# Mutating a minibinder against a sigma factor 70 region 4 protein

The target was the RNA polymerase sigma factor 70 region 4 type 2 domain-containing protein of Berryella intestinalis, possibly just one domain of it: MAGRWAAEYFEGVRRAVRDLADARALLESGGEQWRPDGGRGSGPSDPTAAAAIRLAELKAKREEWAEAASQCEAAIGEGLAVIEGVRAFFSMLYGDNGSEYADVLDMLYVDRLTVKQAARIMRCSEFTVKSRRARAIRWLDAVGKARALDLAERSVLCADRGDGGGGCGDA

The starting binder had 67 residues: SPLDNFRDSLFEIYIERPKYSEAKKAVDKALEKLKKDLGDDSEETEEIIKEAAKAAGQMLSEIAEGE

Structure prediction before any mutation:
């Protein structure tokens, strides 16, 4: 049972995508709704002291939202790298059709599409979407995150050498 | 298809995290089954077997690197 981690991990990626969108909306909204001292709301207190306190509070909140966004971006970035490990392995096994295993993870957990939406885009049954997801999860559970990330890194290095995906292996 | 069945067999072999020698034996057995299931020596069959051998070789290489 110690190897069953990947489903929960990708639920965490899905949450990070949602949380990033929320943090960015707060940064945009909070910045637009902030009024300098001269842009008084309906506050009844000493305008100079109240405005200084509100400015400090807004700056602290914006720092908090920016940190949350940064943490979400890091989690999503790692999730994308794990997905590329899936792509590398399943393309090795299934050729061009192997990319669909990574595409399913990307659609469900990064784009946060429903199974029905993903099936429509991929022009396949919902069962096929679920089956591809299940198989990708089984592979990740078996190999672990570190191995998936290593495979993703090796695949990117091969592509970056300009000879295409087969350059590292020539055969 | 026989090729799809073979690729699924490769996946099932890999997921069990075997040592290279165990994987090689299982892959060779799966390749023989594929050849039997195809049942002829047409040019199409030769290309399918070549593609299957390529996938098998890449998987065995990945297992060897993980050891």
């Amino acid at each position: 049972m110690a190897g069953r981690w990947a489903a929960e991990y990708f639920e965490g990626v899905r949450r990070a995508v949602r949380d990033l969108a929320d943090a960015r909306a707060l940064l945009e909204s909070g910045g637009e709704q902030w009024r300098p001292d001269g842009g008084r709301g309906s506050g009844p207190s000493d305008p100079t002291a109240a405005a200084a306190i509100r400015l400090a509070e807004l700056k602290a909140k914006r720092e908090e939202w920016a940190e949350a966004a940064s943490q979400c971006e890091a989690a999503i970035g790692e999730g994308l790298a794990v997905i590329e490990g899936v792509r590398a392995f399943f393309s090795m096994l299934y050729g061009d059709n192997g990319s669909e295993y990574a595409d399913v993870l990307d659609m469900l957990y990064v784009d946060r599409l429903t199974v029905k939406q993903a099936a429509r885009i991929m022009r396949c049954s919902e069962f096929t979407v679920k089956s591809r997801r299940a198989r990708a999860i089984r592979w990740l559970d078996a190999v672990g995150k570190a191995r998936a990330l290593d495979l993703a890194e090796r695949s990117v290095l091969c592509a970056d050498r300009g000879d295409g995906g087969g350059g590292c292996g020539d055969a | 298809s026989p090729l799809d069945n073979f690729r699924d067999s490769l996946f099932e072999i890999y997921i069990e995290r075997p040592k290279y020698s165990e994987a090689k034996k299982a892959v060779d057995k799966a390749l023989e089954k594929l050849k039997k299931d195809l049942g002829d020596d047409s040019e199409e069959t030769e290309e399918i077997i070549k593609e299957a051998a390529k996938a098998a070789g890449q998987m065995l290489s990945e297992i060897a690197e993980g050891e």

The target site was mostly helical, with a hydrophobic patch (F89, F90, M92, L93, Y94, W139) and several arginines (R135, R138, R147, R154). The binder met it with helix 1, the following loop and helix 3. Below, residues numbered 89 or higher are the target's, and the rest are the binder's.

All structures and binding effects here were computed, not measured. Each design was built on and compared with the best one so far, called the reference.

## 1. E12M

E12M was predicted to be strongly deleterious. E12, on helix 1, had formed a salt bridge with target R138, whereas methionine only grazed that arginine. Binder F11 also lost its packing against R138, so the charge pair may have helped position the arginine for its neighbor.

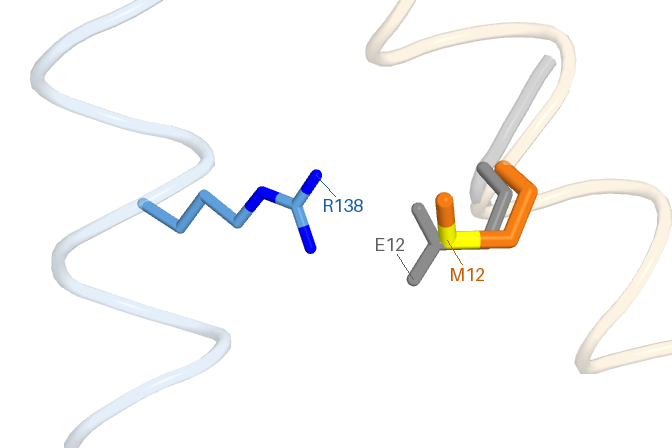
E12M beside target R138, with the old side chain in gray, the new one in orange and the target in blue. In every panel, a dashed line is a polar contact in that particular model; only those that persist from model to model count as bonds in the text.

## 2. R7G

The prediction for R7G was also strongly deleterious. In helix 1, R7 had hydrogen-bonded to the backbone of target L93 and lain against L93 and Y94. Glycine kept almost none of this contact, and its flexibility may also have weakened the helix.

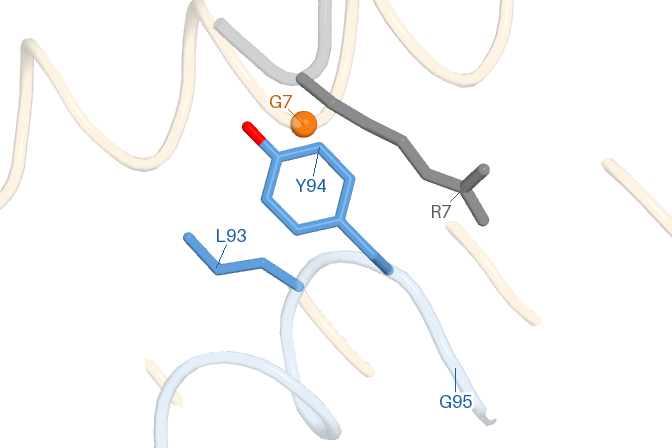
R7G with target L93, Y94 and G95.

## 3. R17H

R17H was predicted to be neutral and was not kept. The loop arginine had rested on target A142, close to the like charge of R147. Histidine made no lasting contact, and binder I15 lost its packing on R138 and A142. Relief of charge repulsion may have offset those losses.

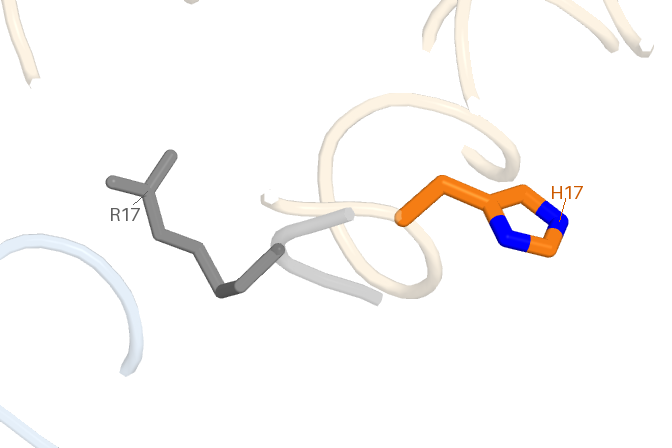
R17H, with the old binder laid onto the new pose and no target residue near enough to draw.

## 4. Y14A

Y14A was predicted to be beneficial and became the reference. The helix 1 tyrosine had touched target F89, W139 and V143, while alanine reached only F89. Binder E62 gained packing on L151, and E65 lost its salt bridge to R154. The contacts alone do not explain the gain, though a smaller residue may have let the helix seat more comfortably.

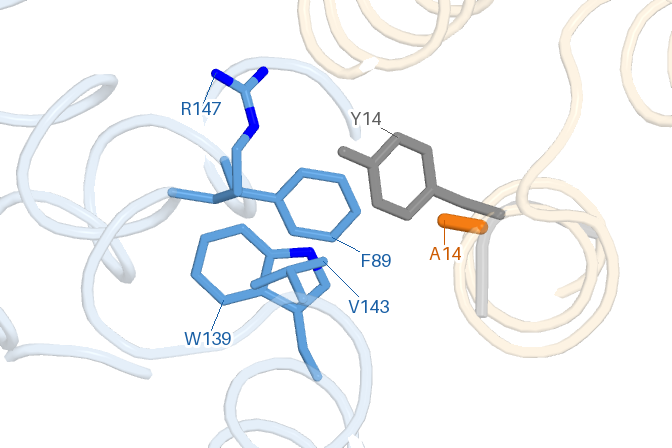
Y14A among target F89, W139, V143 and R147.

## 5. I15V

Next door, I15V was predicted to be beneficial too, and it was carried forward. Isoleucine had packed against target R138, W139 and A142, and valine kept only R138. Binder R17, however, gained packing on A142 and a hydrogen bond to its backbone. Removing a methyl group plausibly made room for the loop to approach.

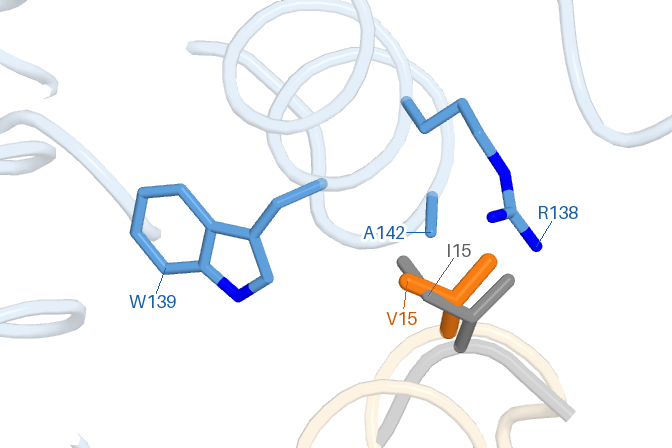
I15V with target R138, W139 and A142.

## 6. T45N

T45N came out neutral in the prediction, leaving the reference unchanged. Neither polar side chain at this helix 3 position had a stable contact with the target.

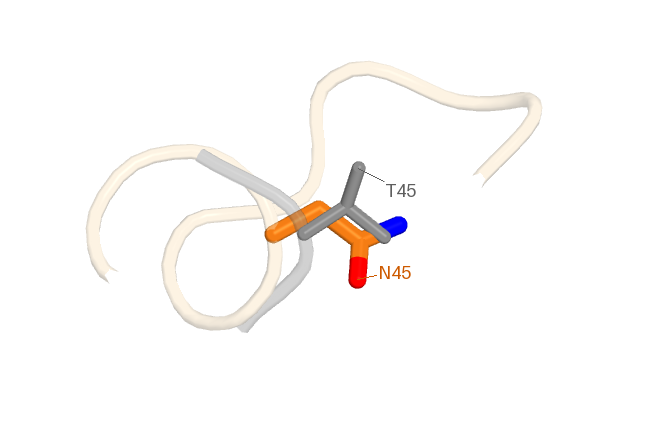
T45N, with no target residue close enough to show.

## 7. G66A

G66A was predicted to be neutral and was set aside. Near the end of helix 3, alanine packed against target R147, which glycine had only brushed, and binder E62 picked up L151. This extra contact brought no clear advantage.

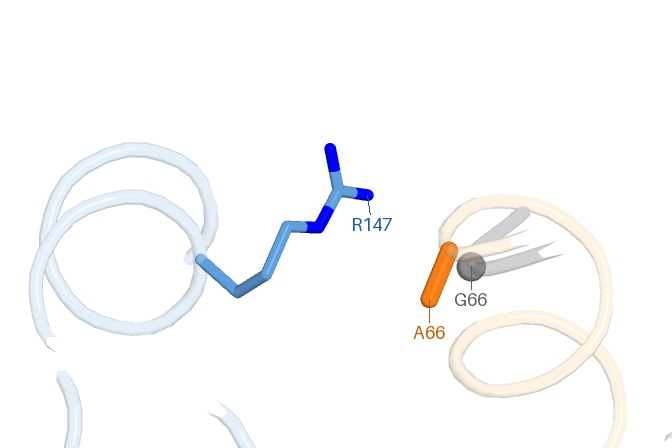
G66A next to target R147.

## 8. V15L/R17Y/K54H/A55K

Together, V15L/R17Y/K54H/A55K were predicted to be strongly deleterious. L15 reached target W139 as well as R138, but Y17 gave up the loop's hold on A142. In helix 3, position 54 stayed clear of the target and K55 merely skimmed M92. Binder R7 lost its packing on L93, while E62 gained L151. The loss could not be assigned to any one mutation from this design.

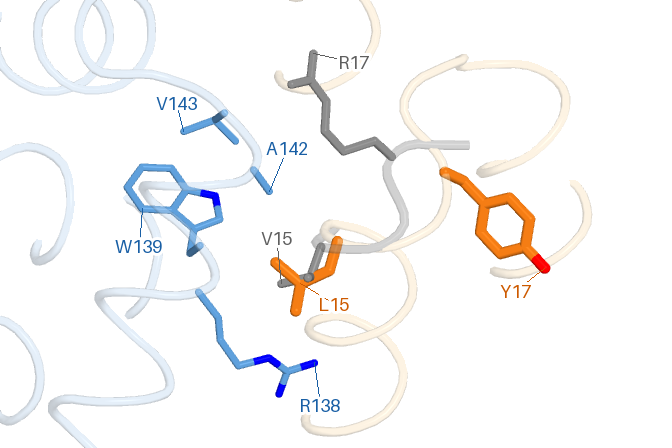
V15L and R17Y with target R138, W139, A142 and V143.

## 9. P18L

The loop mutation P18L was predicted to be neutral and was not retained. Neither residue engaged the target steadily, and the loop apparently did not depend on proline's rigidity.

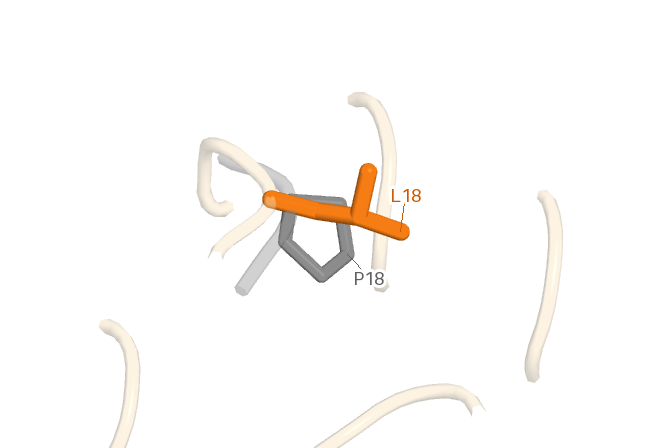
P18L, with no target residue within drawing distance.

## 10. A55K

On its own, A55K was predicted to be deleterious. Alanine had lightly touched target M92 and L93, and lysine added only a glancing contact with G95. Binder M59, one helical turn away, lost its packing on L93, suggesting that the longer side chain disturbed the fit of helix 3.

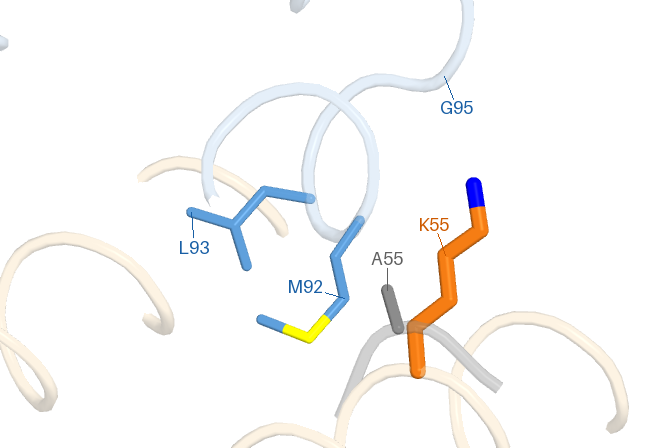
A55K near target M92, L93 and G95.

## 11. D8H/A55D/E62D/E65N

D8H/A55D/E62D/E65N was predicted to be strongly deleterious. The binder could not be placed reliably, so its new contacts were unknown. In the reference, D8 had bonded to target Y94 and R135, and E62 had formed salt bridges with R147 and R154, while E65 sat near the like-charged D150. Disturbing those bonds or putting a charge at position 55 could each have contributed.

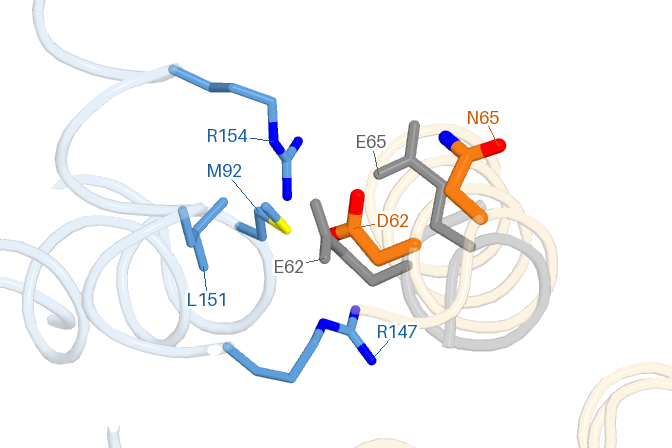
E62D and E65N with target M92, R147, L151 and R154, the variant laid onto the earlier design's pose.

## 12. F11L

F11L had a strongly deleterious predicted effect. The helix 1 phenylalanine had packed against target F90, R135 and R138. Leucine kept F90 and R135 but traded R138 for L93, and binder M59 gained F89. A broad aromatic ring probably suited the arginine side chains better than a branched aliphatic group did.

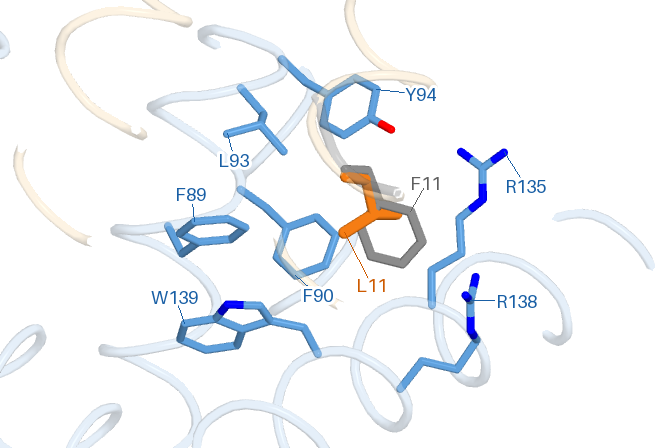
F11L among target F89, F90, L93, Y94, R135, R138 and W139.

## 13. A55F

A55F was predicted to be strongly deleterious. Despite its size, phenylalanine touched target M92 and L93 as faintly as alanine had. Binder R17 gained V143, but M59 again lost L93. Since lysine had cost the same contact, bulk at position 55 seemed a likelier problem than charge alone.

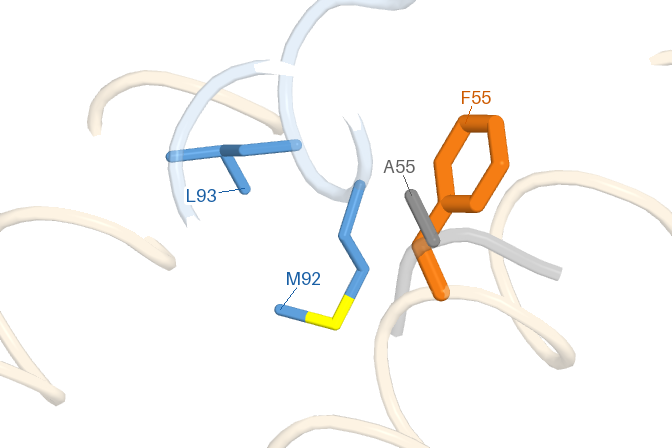
A55F beside target M92 and L93.

## 14. D8P

D8P was predicted to be strongly deleterious, and no trustworthy bound arrangement emerged. Proline could supply neither the aspartate's hydrogen bond to target Y94 nor its salt bridge to R135. Lacking a backbone NH, it may also have distorted helix 1.

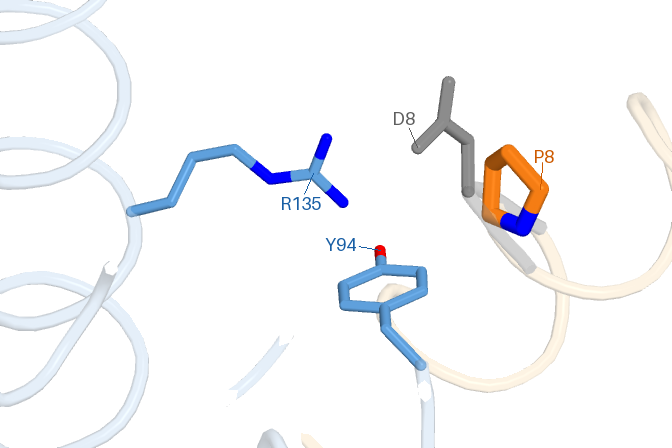
D8P with target Y94 and R135.

## 15. D8T

The predicted effect of D8T was likewise strongly deleterious. Threonine made neither of the aspartate's bonds and only grazed target R135, while binder M59 slipped off L93. With proline, this pointed to the missing carboxylate as the shared problem.

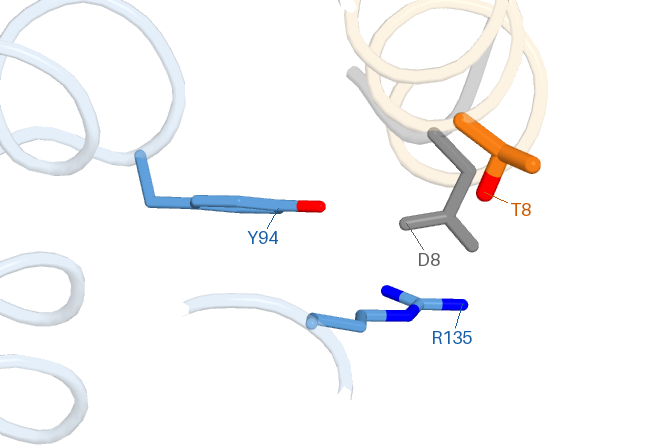
D8T with target Y94 and R135.

## 16. D4N/A52G/Q58D/E62L

D4N/A52G/Q58D/E62L was predicted to be beneficial, and all four mutations entered the reference. Positions 4 and 52 had no stable target contact before or after, and D58 packed against M92 as glutamine had. L62 gave up the salt bridges to R147 and R154, kept the M92 contact and a backbone hydrogen bond to R147, and added packing on L151. Leucine may have suited this nonpolar spot, but its contribution was not isolated.

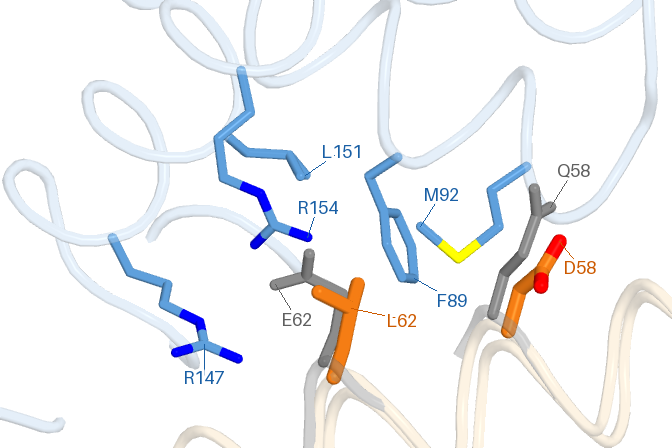
E62L and Q58D with target F89, M92, R147, L151 and R154.

## 17. R7L/D8Y/F11D/A14L

R7L/D8Y/F11D/A14L was predicted to be strongly deleterious, with no dependable pose from which to read contacts. The set removed the side chains that had bonded to target L93, Y94 and R135, swapped the ring against F90 for a charge, and restored bulk beside F89. Any of these helix 1 changes could have hurt.

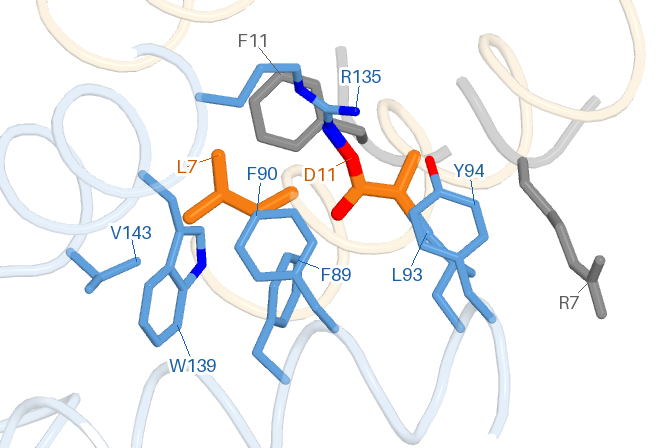
F11D and R7L with target F89, F90, L93, Y94, R135, W139 and V143.

## 18. R7L/D8E/F11Y/E12K

For R7L/D8E/F11Y/E12K, the prediction was again strongly deleterious. L7 kept target Y94 but lost L93, and E8 kept the R135 salt bridge but lost the Y94 hydrogen bond. Y11 gained a hydrogen bond to the R135 backbone, yet neither it nor K12 held R138. The charge reversal at position 12 was a reasonable suspect given E12M, though the effects could not be separated.

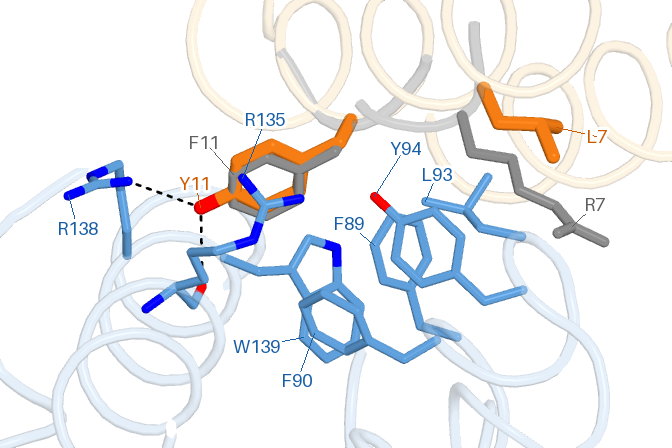
F11Y and R7L with target F89, F90, L93, Y94, R135, R138 and W139.

## 19. N4D/R7Q/A14S/R17G

N4D/R7Q/A14S/R17G was predicted to be deleterious. Position 4 remained off the interface, and S14 still touched target F89. Q7 retained Y94 but lost both its hydrogen bond and its packing with L93, while G17 let go of A142. Binder F11 gained L93, and M59 shifted from L93 to M92. The result fitted a need for R7 without proving it.

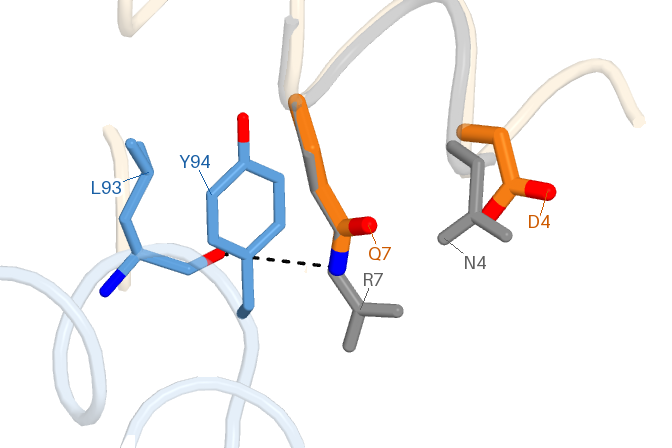
R7Q and N4D with target L93 and Y94.

## The best design and what the target wants

Design 16 was the best overall, and its predicted binding was far better than that of the starting binder. It carried D4N/Y14A/I15V/A52G/Q58D/E62L: SPLNNFRDSLFEIAVERPKYSEAKKAVDKALEKLKKDLGDDSEETEEIIKEGAKAAGDMLSLIAEGE

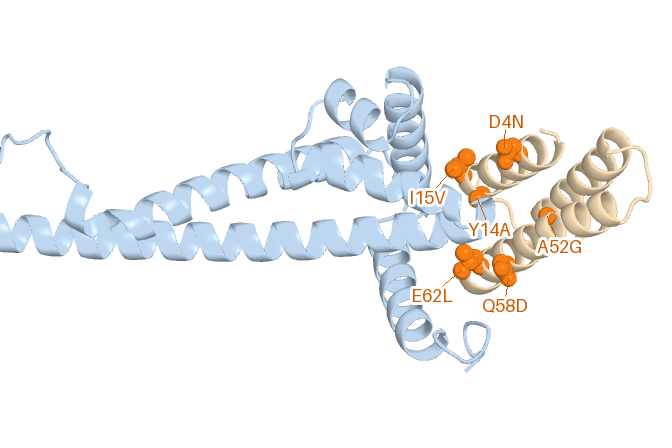
The whole final complex, with the target in pale blue, the binder in pale orange and the side chains that differ from the start as orange spheres.

The predictions favored an interface anchored by four residues on binder helix 1. Arginine at position 7 bonded to the target's L93 backbone and lay across L93 and Y94. Aspartate at 8 engaged Y94 and R135, phenylalanine at 11 packed against F90, R135 and R138, and glutamate at 12 paired with R138. Every design that altered any of them fared worse.

Around those anchors, the predictions favored small side chains: alanine at 14, valine at 15 and alanine at 55, where larger residues cost M59 its contact with target L93. Leucine at 62, against M92 and L151, was favored only as part of a group. The single mutations at 17, 18, 45 and 66 made little difference.

The changes to avoid, by these predictions, were removing the acids that faced target R135 and R138, replacing R7 or F11, and adding bulk at 55. More contact was not a reliable guide, since G66A added packing to no clear effect, while Y14A and I15V each gave some up and improved predicted binding.